# A nanobody against a putative PBSX repressor

The surface covered by this nanobody was a patchwork of short helical stretches and the loops beside them, with charged side chains next to nonpolar ones. It belonged to a putative PBSX repressor from an unclassified Candidatus Accumulibacter, and the sequence used may represent just one domain. All structures and binding effects described here were computed, not measured.

Target sequence: MSDLDRVEIGGRIRQVRGDMTQKDFADRLGIGRTSVVRYEAGERSPDAEFIARAHAVLGIDPIWLLTGAGVGAPALTPEEYALLDNFRHSPPAAQKALKTTSDLLAQRDHPNGEAECA

Starting nanobody: EVQLVESGGGLVQPGGSLRLSCVGSGRGFSRYVVGWYRQAPGQEPEFLARIYGTGDTYYADSVKGRFTISRDLAKSTVYLQMDYLKPEDTAVYYCNAINYGYGAGAWGQGTQVTVSS

The two are predicted to dock like this:
Amino acid sequence: MSDLDRVEIGGRIRQVRGDMTQKDFADRLGIGRTSVVRYEAGERSPDAEFIARAHAVLGIDPIWLLTGAGVGAPALTPEEYALLDNFRHSPPAAQKALKTTSDLLAQRDHPNGEAECA
Amino acid sequence: EVQLVESGGGLVQPGGSLRLSCVGSGRGFSRYVVGWYRQAPGQEPEFLARIYGTGDTYYADSVKGRFTISRDLAKSTVYLQMDYLKPEDTAVYYCNAINYGYGAGAWGQGTQVTVSS
Repeated sequence: MSDLDRVEIGGRIRQVRGDMTQKDFADRLGIGRTSVVRYEAGERSPDAEFIARAHAVLGIDPIWLLTGAGVGAPALTPEEYALLDNFRHSPPAAQKALKTTSDLLAQRDHPNGEAECA
Repeated sequence: EVQLVESGGGLVQPGGSLRLSCVGSGRGFSRYVVGWYRQAPGQEPEFLARIYGTGDTYYADSVKGRFTISRDLAKSTVYLQMDYLKPEDTAVYYCNAINYGYGAGAWGQGTQVTVSS
């Protein structure tokens, strides 16, 4: 990873931190304040643990964080994203019904092995 | 492209409460980082609270314990509950929504909150 790449990654980390202090940001991600200072300055590359925690805690896309590339080419289509978003905001009984329906429909379309019973 | 509409401002007595709403439209609003800011006449804008797509929240020290940010993803709405309001809370309140990247997020038009006896 070049020095320029580290500086750009550091800039995106600073953008993610936004209005938090470096201490509060570090505490939330379970790392040392010095690591945040060094990441933002481009003096050190963030490790996989930092990237995973930023995603899990703050919802930051790892590919964007590392490359600056937008999420415009996600693994999910807009319809797929909307479906997942709706699922996550449905009550548990509705979530179970949605899982069952999707399994049944997937079996109908791929009878030879793509379906899973939950 | 996300669009934001703020509401819920008004006149309230000291000690009172208000709930501001920021309704977002556009693809992927649930993933946006949404924050509340305020600006009183002659002052710099002040950060108040932020909620991430994961639901994680962060508050300015000046409003901790009195303001609560929350999110209803089904309604595409972020709320700022403001309790124990004081005259110094008088300002125009703005919401802002940012998606991961560079460039401006979206800002709402602002809603006036006035705390006066």

Residues are numbered sequentially along each chain, not by an antibody scheme. At the start, the binder's Y37, F47 and R50 gathered around target D19. Its CDR2 loop lay across target M20, D24, R28, V57 and L58, while Y100 in CDR3 rested against target I60 and W64. CDR1 and framework L73 reached target Y81, D85 and H89.

Every substitution below was made in the binder. Each mutant was built from the running best, initially the starting design, and compared with it.

## CDR2 and CDR3 around target L58 and W64

With G53D/Y102G, binding to the target dropped sharply, per the model. Binder G53 had only grazed target L58, and Y102 had made no lasting contact. The mutant could not be placed on the target with confidence, so its contacts offered no explanation. A carboxylate beside a leucine may have been costly, but the paired change left the cause open.

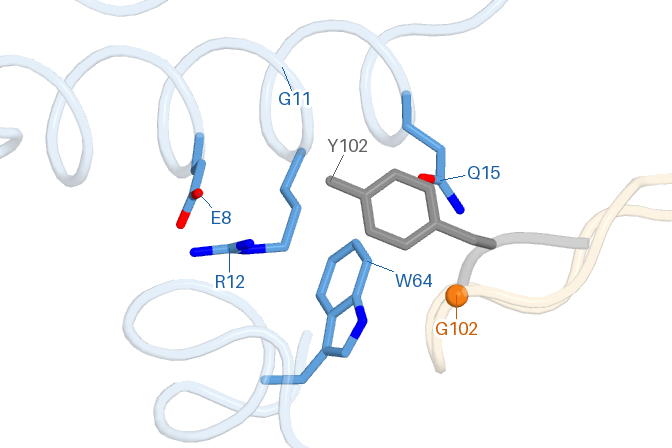
Y102G near target E8, R12, Q15 and W64, with the old side chain in gray, the new one in orange and target residues in blue, as in all close-ups. Dashes in these pictures mark polar contacts in a single prediction; only those that persist from model to model count as bonds in the text.

According to the prediction, G53L made the binder better at holding the target. Where glycine had brushed target L58, leucine settled against target G59, whose lack of a side chain leaves the backbone accessible. The binder also moved: its R27 gained a hydrogen bond to the target's A75 backbone and a salt bridge to E80, and its G28 bonded to the target's L76 backbone. Links to target D85, Y81 and V16 were lost. The benefit may therefore have come from both packing and repositioning. This mutant became the running best.

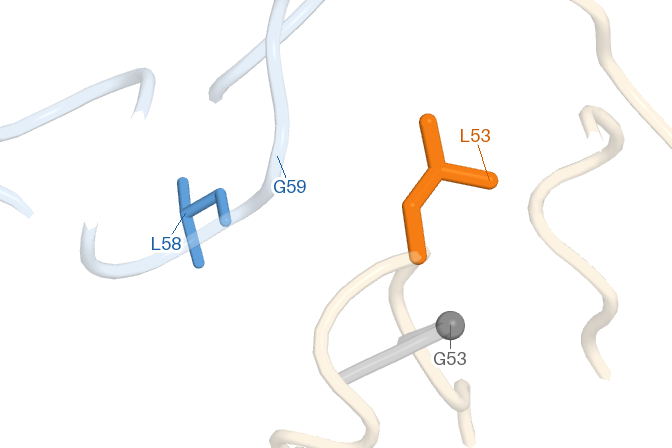
G53L beside target L58 and G59.

Introduced together, D56Y/Y100F were a predicted improvement for binding. Binder position 56 exchanged a salt bridge with target R28 for ring contacts with target M20, R28 and L58. That plausibly suited the site, since arginine offers a flat face and a hydrocarbon stem as well as a charge. F100 kept the tyrosine's neighbors, target Q15, V16, I60 and W64. Binder Y52 regained its hydrogen bond to the target's V16 backbone, while T57 and Y58 let go of target R28. Neither substitution could be credited alone, and both were carried forward.

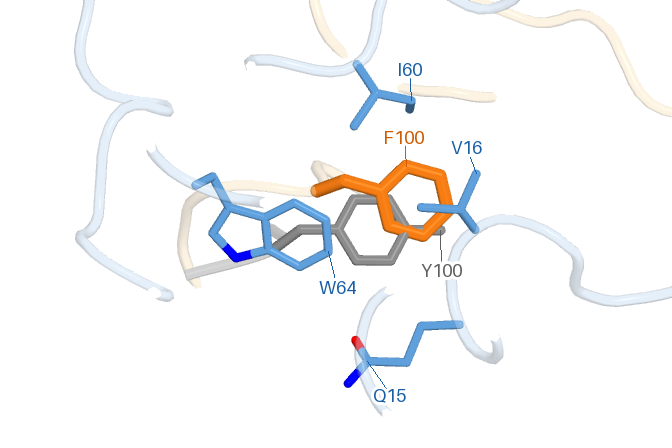
Y100F among target Q15, V16, I60 and W64.

## The surfaces around target D19, M20 and W64

The mutant R50D/G101W showed a steep fall in modelled binding, and no reliable complex emerged. Binder R50 had formed a salt bridge with target D19, so an aspartate there would have set like charges together. Binder G101 had skimmed target W64, G70 and V71, where a tryptophan may have lacked room. Either could have accounted for the loss.

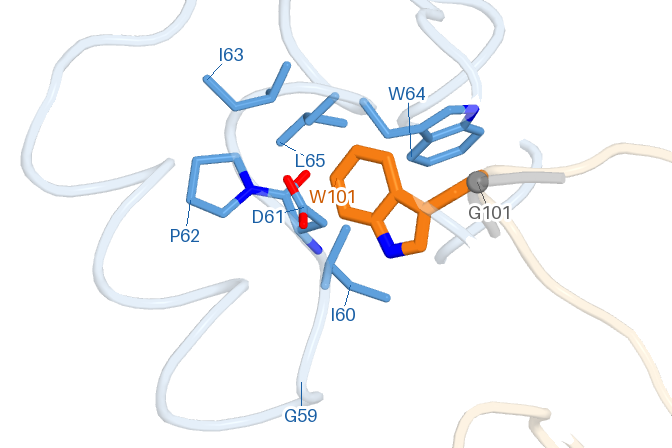
G101W laid onto the earlier design's pose, near target I60, D61, W64 and L65.

The prediction was that Y58L made the binder much worse at holding the target. The tyrosine had lain against target M20 and D24 and hydrogen-bonded to D24; with leucine, the binder's placement became uncertain. This single substitution suggested that nonpolar bulk was insufficient here, as leucine supplies neither a flat ring nor a hydroxyl.

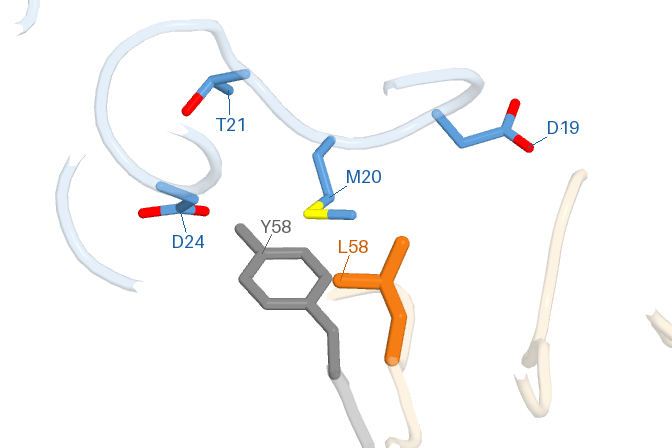
Y58L beside target D19, M20, T21 and D24.

In the running best, Y56F/F100Y was a computed setback for binding. The pair removed a hydroxyl from one ring and restored it to the other. Binder position 56 still met target M20, R28 and L58, and position 100 still met target Q15, V16, I60 and W64. The contacts thus did not explain the decline, nor show which ring was responsible.

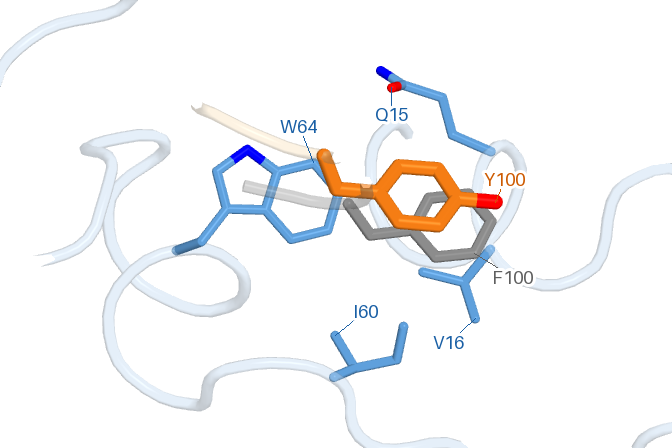
F100Y among target Q15, V16, I60 and W64.

When G101P/Y102A was tried, modelled binding rose. Proline rested against target W64, which glycine had only skimmed, and the backbone of binder F100 gained a hydrogen bond to that tryptophan. Alanine gave up the tyrosine's faint contact with target G72 and A73, and binder R31 lost its bond to the target's A73 backbone. Proline restricts a loop and sits well against aromatic rings, so it may have steadied CDR3, although its share was not isolated. Both substitutions joined the running best.

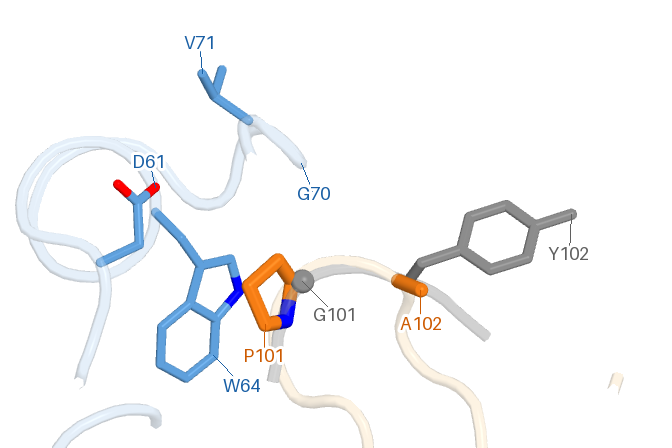
G101P/Y102A near target D61, W64, G70 and V71, with the old binder laid onto the new pose.

## The ridge from target V57 to I60 and its flanks

According to the prediction, L53D/Y56F left the binder far less able to hold the target. Aspartate only grazed target L58 and G59, where leucine had fitted against G59. F56 kept the tyrosine's contacts and added target V57. Elsewhere, binder K64 came close to the similarly charged target R28, and binder Y58 lost a hydrogen bond that it had by then formed to the target's T21 backbone. Both mutants with aspartate at 53 had fared badly, which suggested a poor site for negative charge, though neither tested it alone.

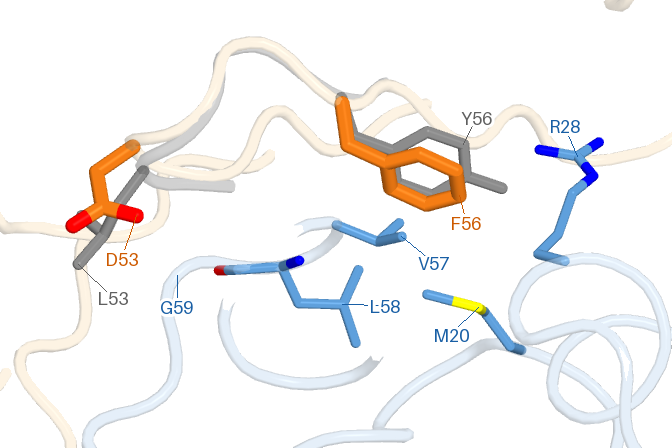
L53D/Y56F beside target M20, R28, V57, L58 and G59.

Y56P/F100W proved a major setback for predicted binding and yielded no trustworthy pose. Proline removed the ring that had spanned target M20, R28 and L58, and could have distorted CDR2. Tryptophan may have been too large for the space that F100 occupied among target Q15, V16, I60 and W64. The two effects could not be separated.

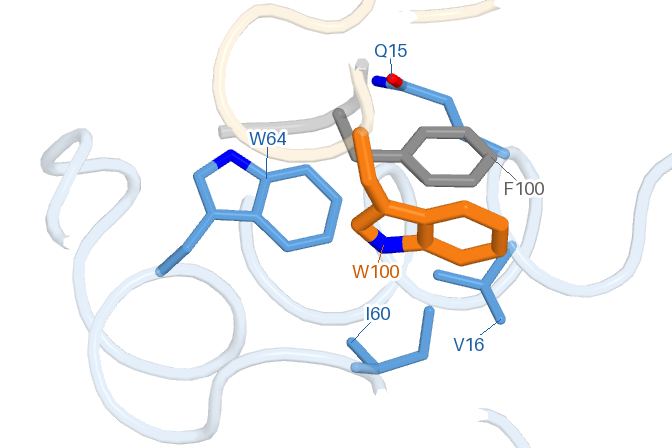
F100W laid onto the earlier design's pose, among target Q15, V16, I60 and W64.

With G28N/T54V, binding fell steeply in the model. Binder G28 had by then had no lasting contact, and asparagine reached target A75. Valine preserved the threonine's contact with target V57 and L58 but lost its hydrogen bond to the V57 backbone. Because these side chains are nearly the same shape, the missing hydroxyl was a plausible cause, although replacing the flexible CDR1 glycine may also have mattered.

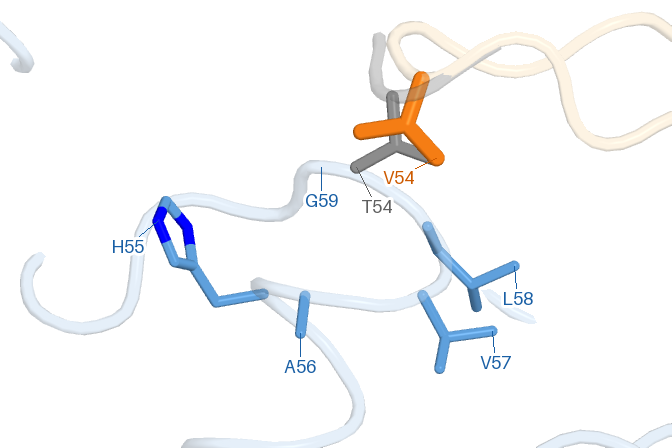
T54V beside target H55, A56, V57, L58 and G59.

The calculation indicated that L53N/F100P made the binder much worse at holding the target. N53 stayed against target G59 and added hydrogen bonds to the backbone of target L58 and G59. P100, however, retained only target W64 among the phenylalanine's partners. The binder shifted, its P101 left target W64, and its Y58 lost the bond to target T21. The new hydrogen bonds apparently could not offset these losses.

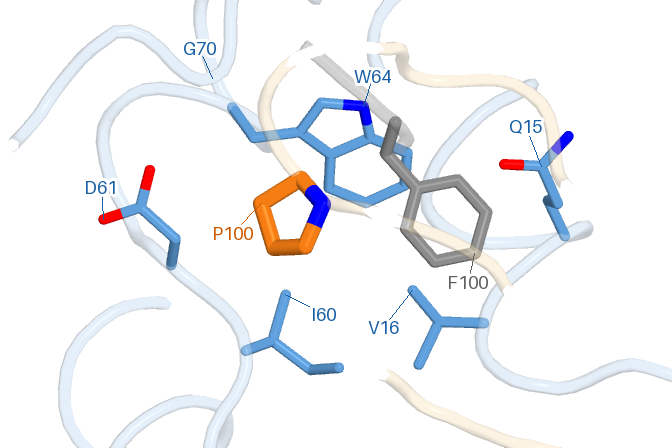
F100P near target Q15, V16, I60 and W64.

Introduced alone, T54G was a setback for predicted binding. Glycine gave up both the hydrogen bond to the target's V57 backbone and the contact with target V57 and L58, while binder R31 picked up target A75. This supported a real contribution from the threonine. The decline was smaller than with G28N/T54V, so either that mutant's asparagine added a penalty or valine was worse here than an empty space.

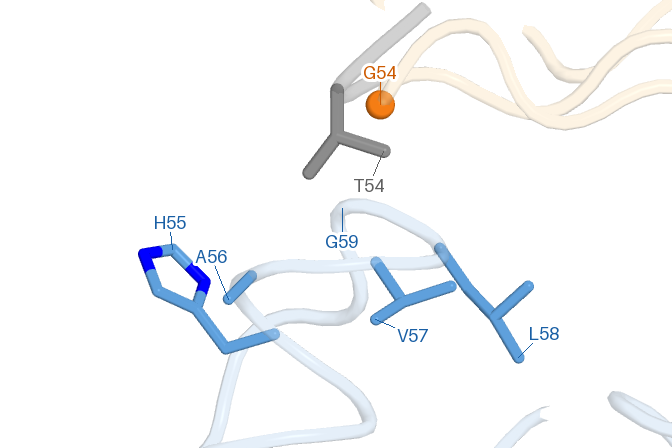
T54G beside target A56, V57, L58 and G59.

## The aromatic contacts near target V16, and the CDR1 margin

When G28D/Y52F was tried, modelled binding held about steady, and the running best was retained. Binder position 28 remained out of lasting contact. F52 kept the ring against target M20 and L58 but lost the hydrogen bond to the target's V16 backbone. The binder moved, and its Y56 parted from target M20. Unless the substitutions offset each other, the hydroxyl at 52 appeared dispensable.

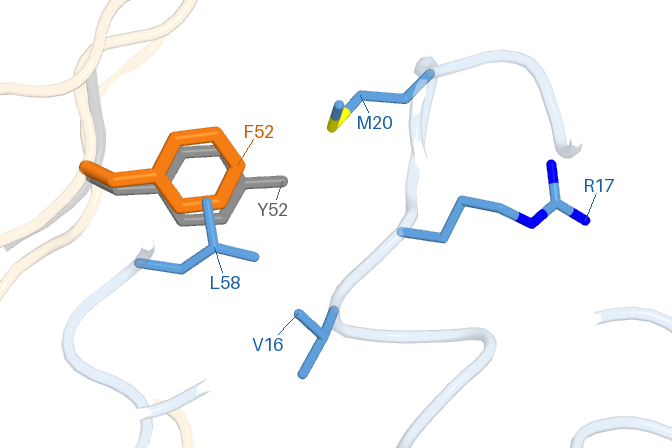
Y52F among target V16, R17, M20 and L58.

According to the prediction, Y52K left the binder far worse at holding the target, with no dependable pose. A flexible, charged chain had replaced the ring lying against target M20 and L58. Together with the tolerance of phenylalanine, this suggested that the site mainly needed a broad nonpolar face.

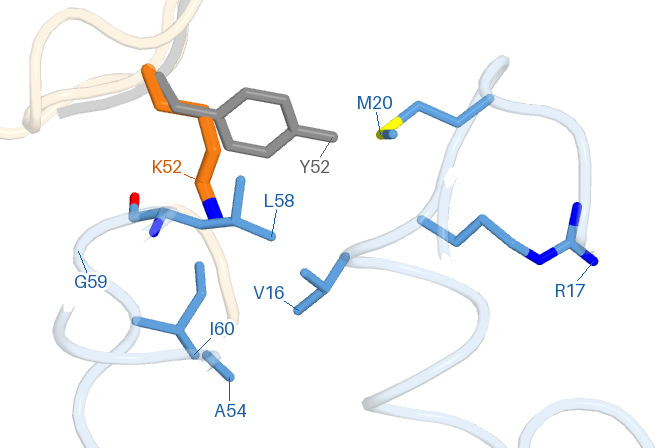
Y52K laid onto the earlier design's pose, near target V16, R17, M20 and L58.

G26A/L53V was a roughly neutral change for computed binding and was not carried forward. Binder position 26 had no lasting contact as either glycine or alanine. Valine only brushed target L58 and G59, so leucine's closer fit against G59 seemed inessential. A shorter aliphatic side chain could apparently serve at 53.

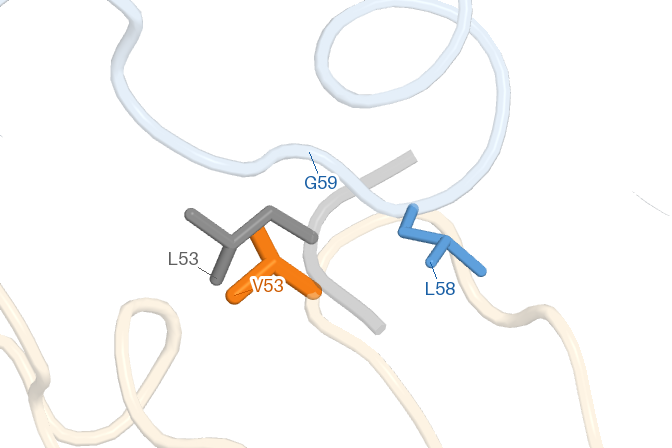
L53V beside target L58 and G59.

With F100V, binding dropped greatly, per the model. Valine kept none of the ring's contacts with target Q15, V16, I60 and W64, and the backbone hydrogen bond to W64 disappeared. Binder P101 also left target W64, and binder Y58 lost its bond to target T21. New contacts from binder I98 to target Q15 and from binder R31 to the target's A73 backbone did not compensate. Position 100 evidently needed a ring's reach as well as nonpolar character.

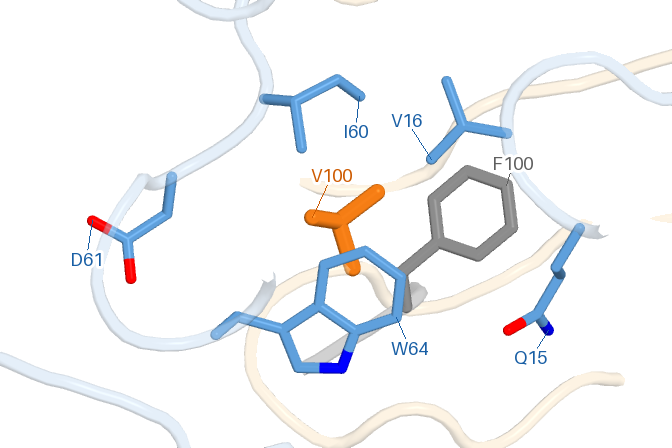
F100V near target Q15, V16, I60 and W64.

Y56H/Y58L was predicted to make the binder much worse at holding the target, and no convincing complex formed. The two tyrosines had together covered target M20, D24, R28 and L58, with Y58 hydrogen-bonded to target T21 and D24. Since Y58L alone had already caused a comparable loss, little could be learned about histidine at 56.

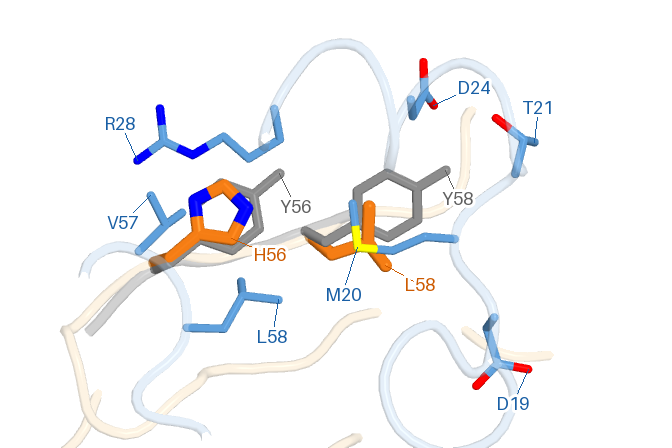
Y56H/Y58L laid onto the earlier design's pose, near target M20, T21, D24, R28 and L58.

Introduced into the running best, R27N/Y58G was a severe setback for predicted binding and left the pose unresolved. Binder R27 no longer had a lasting target contact to lose, whereas glycine at 58 removed both the ring against target M20 and D24 and the hydrogen bonds to target T21 and D24. That was the likelier cause, in keeping with the results for leucine there.

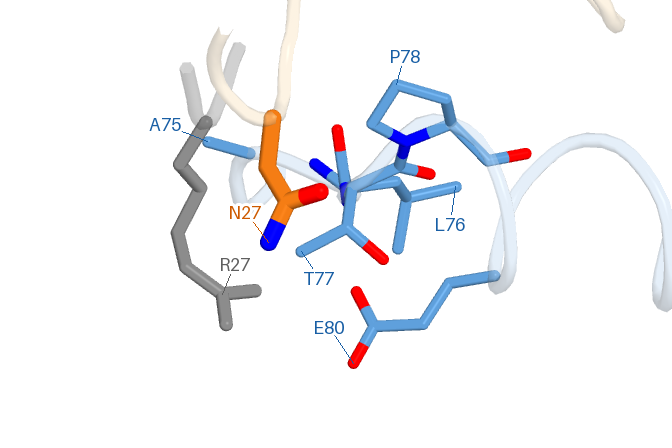
R27N laid onto the earlier design's pose, near target A75, L76, P78 and E80.

## The interface as a whole

The overall best design carried G53L/D56Y/Y100F/G101P/Y102A. Its predicted binding was far better than that of the starting nanobody, and its interface was modelled with confidence.

Final nanobody: EVQLVESGGGLVQPGGSLRLSCVGSGRGFSRYVVGWYRQAPGQEPEFLARIYLTGYTYYADSVKGRFTISRDLAKSTVYLQMDYLKPEDTAVYYCNAINFPAGAGAWGQGTQVTVSS

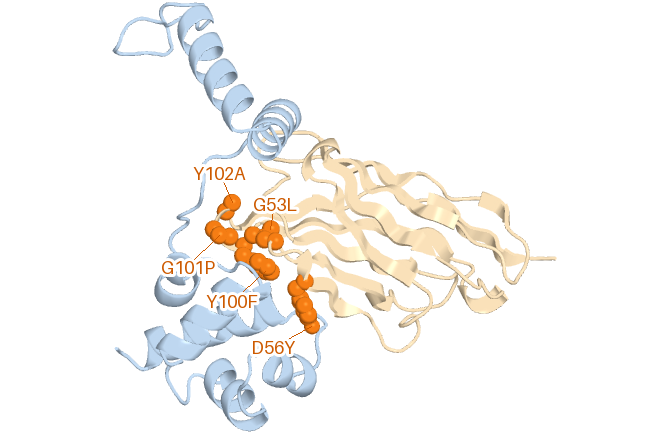
The whole final complex, with the target in pale blue, the binder in pale orange and side chains that differ from the start as orange spheres.

The predictions favored an interface carried by aromatic side chains in CDR2 and CDR3. The clearest preferences were for binder F100 among target Q15, V16, I60 and W64, and for binder Y58 against target M20, with hydrogen bonds to target T21 and D24. Binder position 52 called for a ring over target M20 and L58, with its hydroxyl apparently optional. Tyrosine at 56, spanning target M20, R28 and L58, was also favored, though it was only tested in pairs.

Around these rings, the predictions favored leucine or valine at 53 beside target G59, threonine at 54 bonded to the target's V57 backbone, and proline at 101 against target W64, accompanied by alanine at 102. Framework Y37 and F47 held target D19. The R50 salt bridge and the CDR1 contacts were not part of the final interface.

The substitutions most clearly disfavored were those that removed a ring at 52, 58 or 100, or the side chain at 54. On the less certain evidence of paired changes, the predictions also argued against aspartate at 50 or 53, valine at 54, proline at 56 and tryptophan at 100 or 101.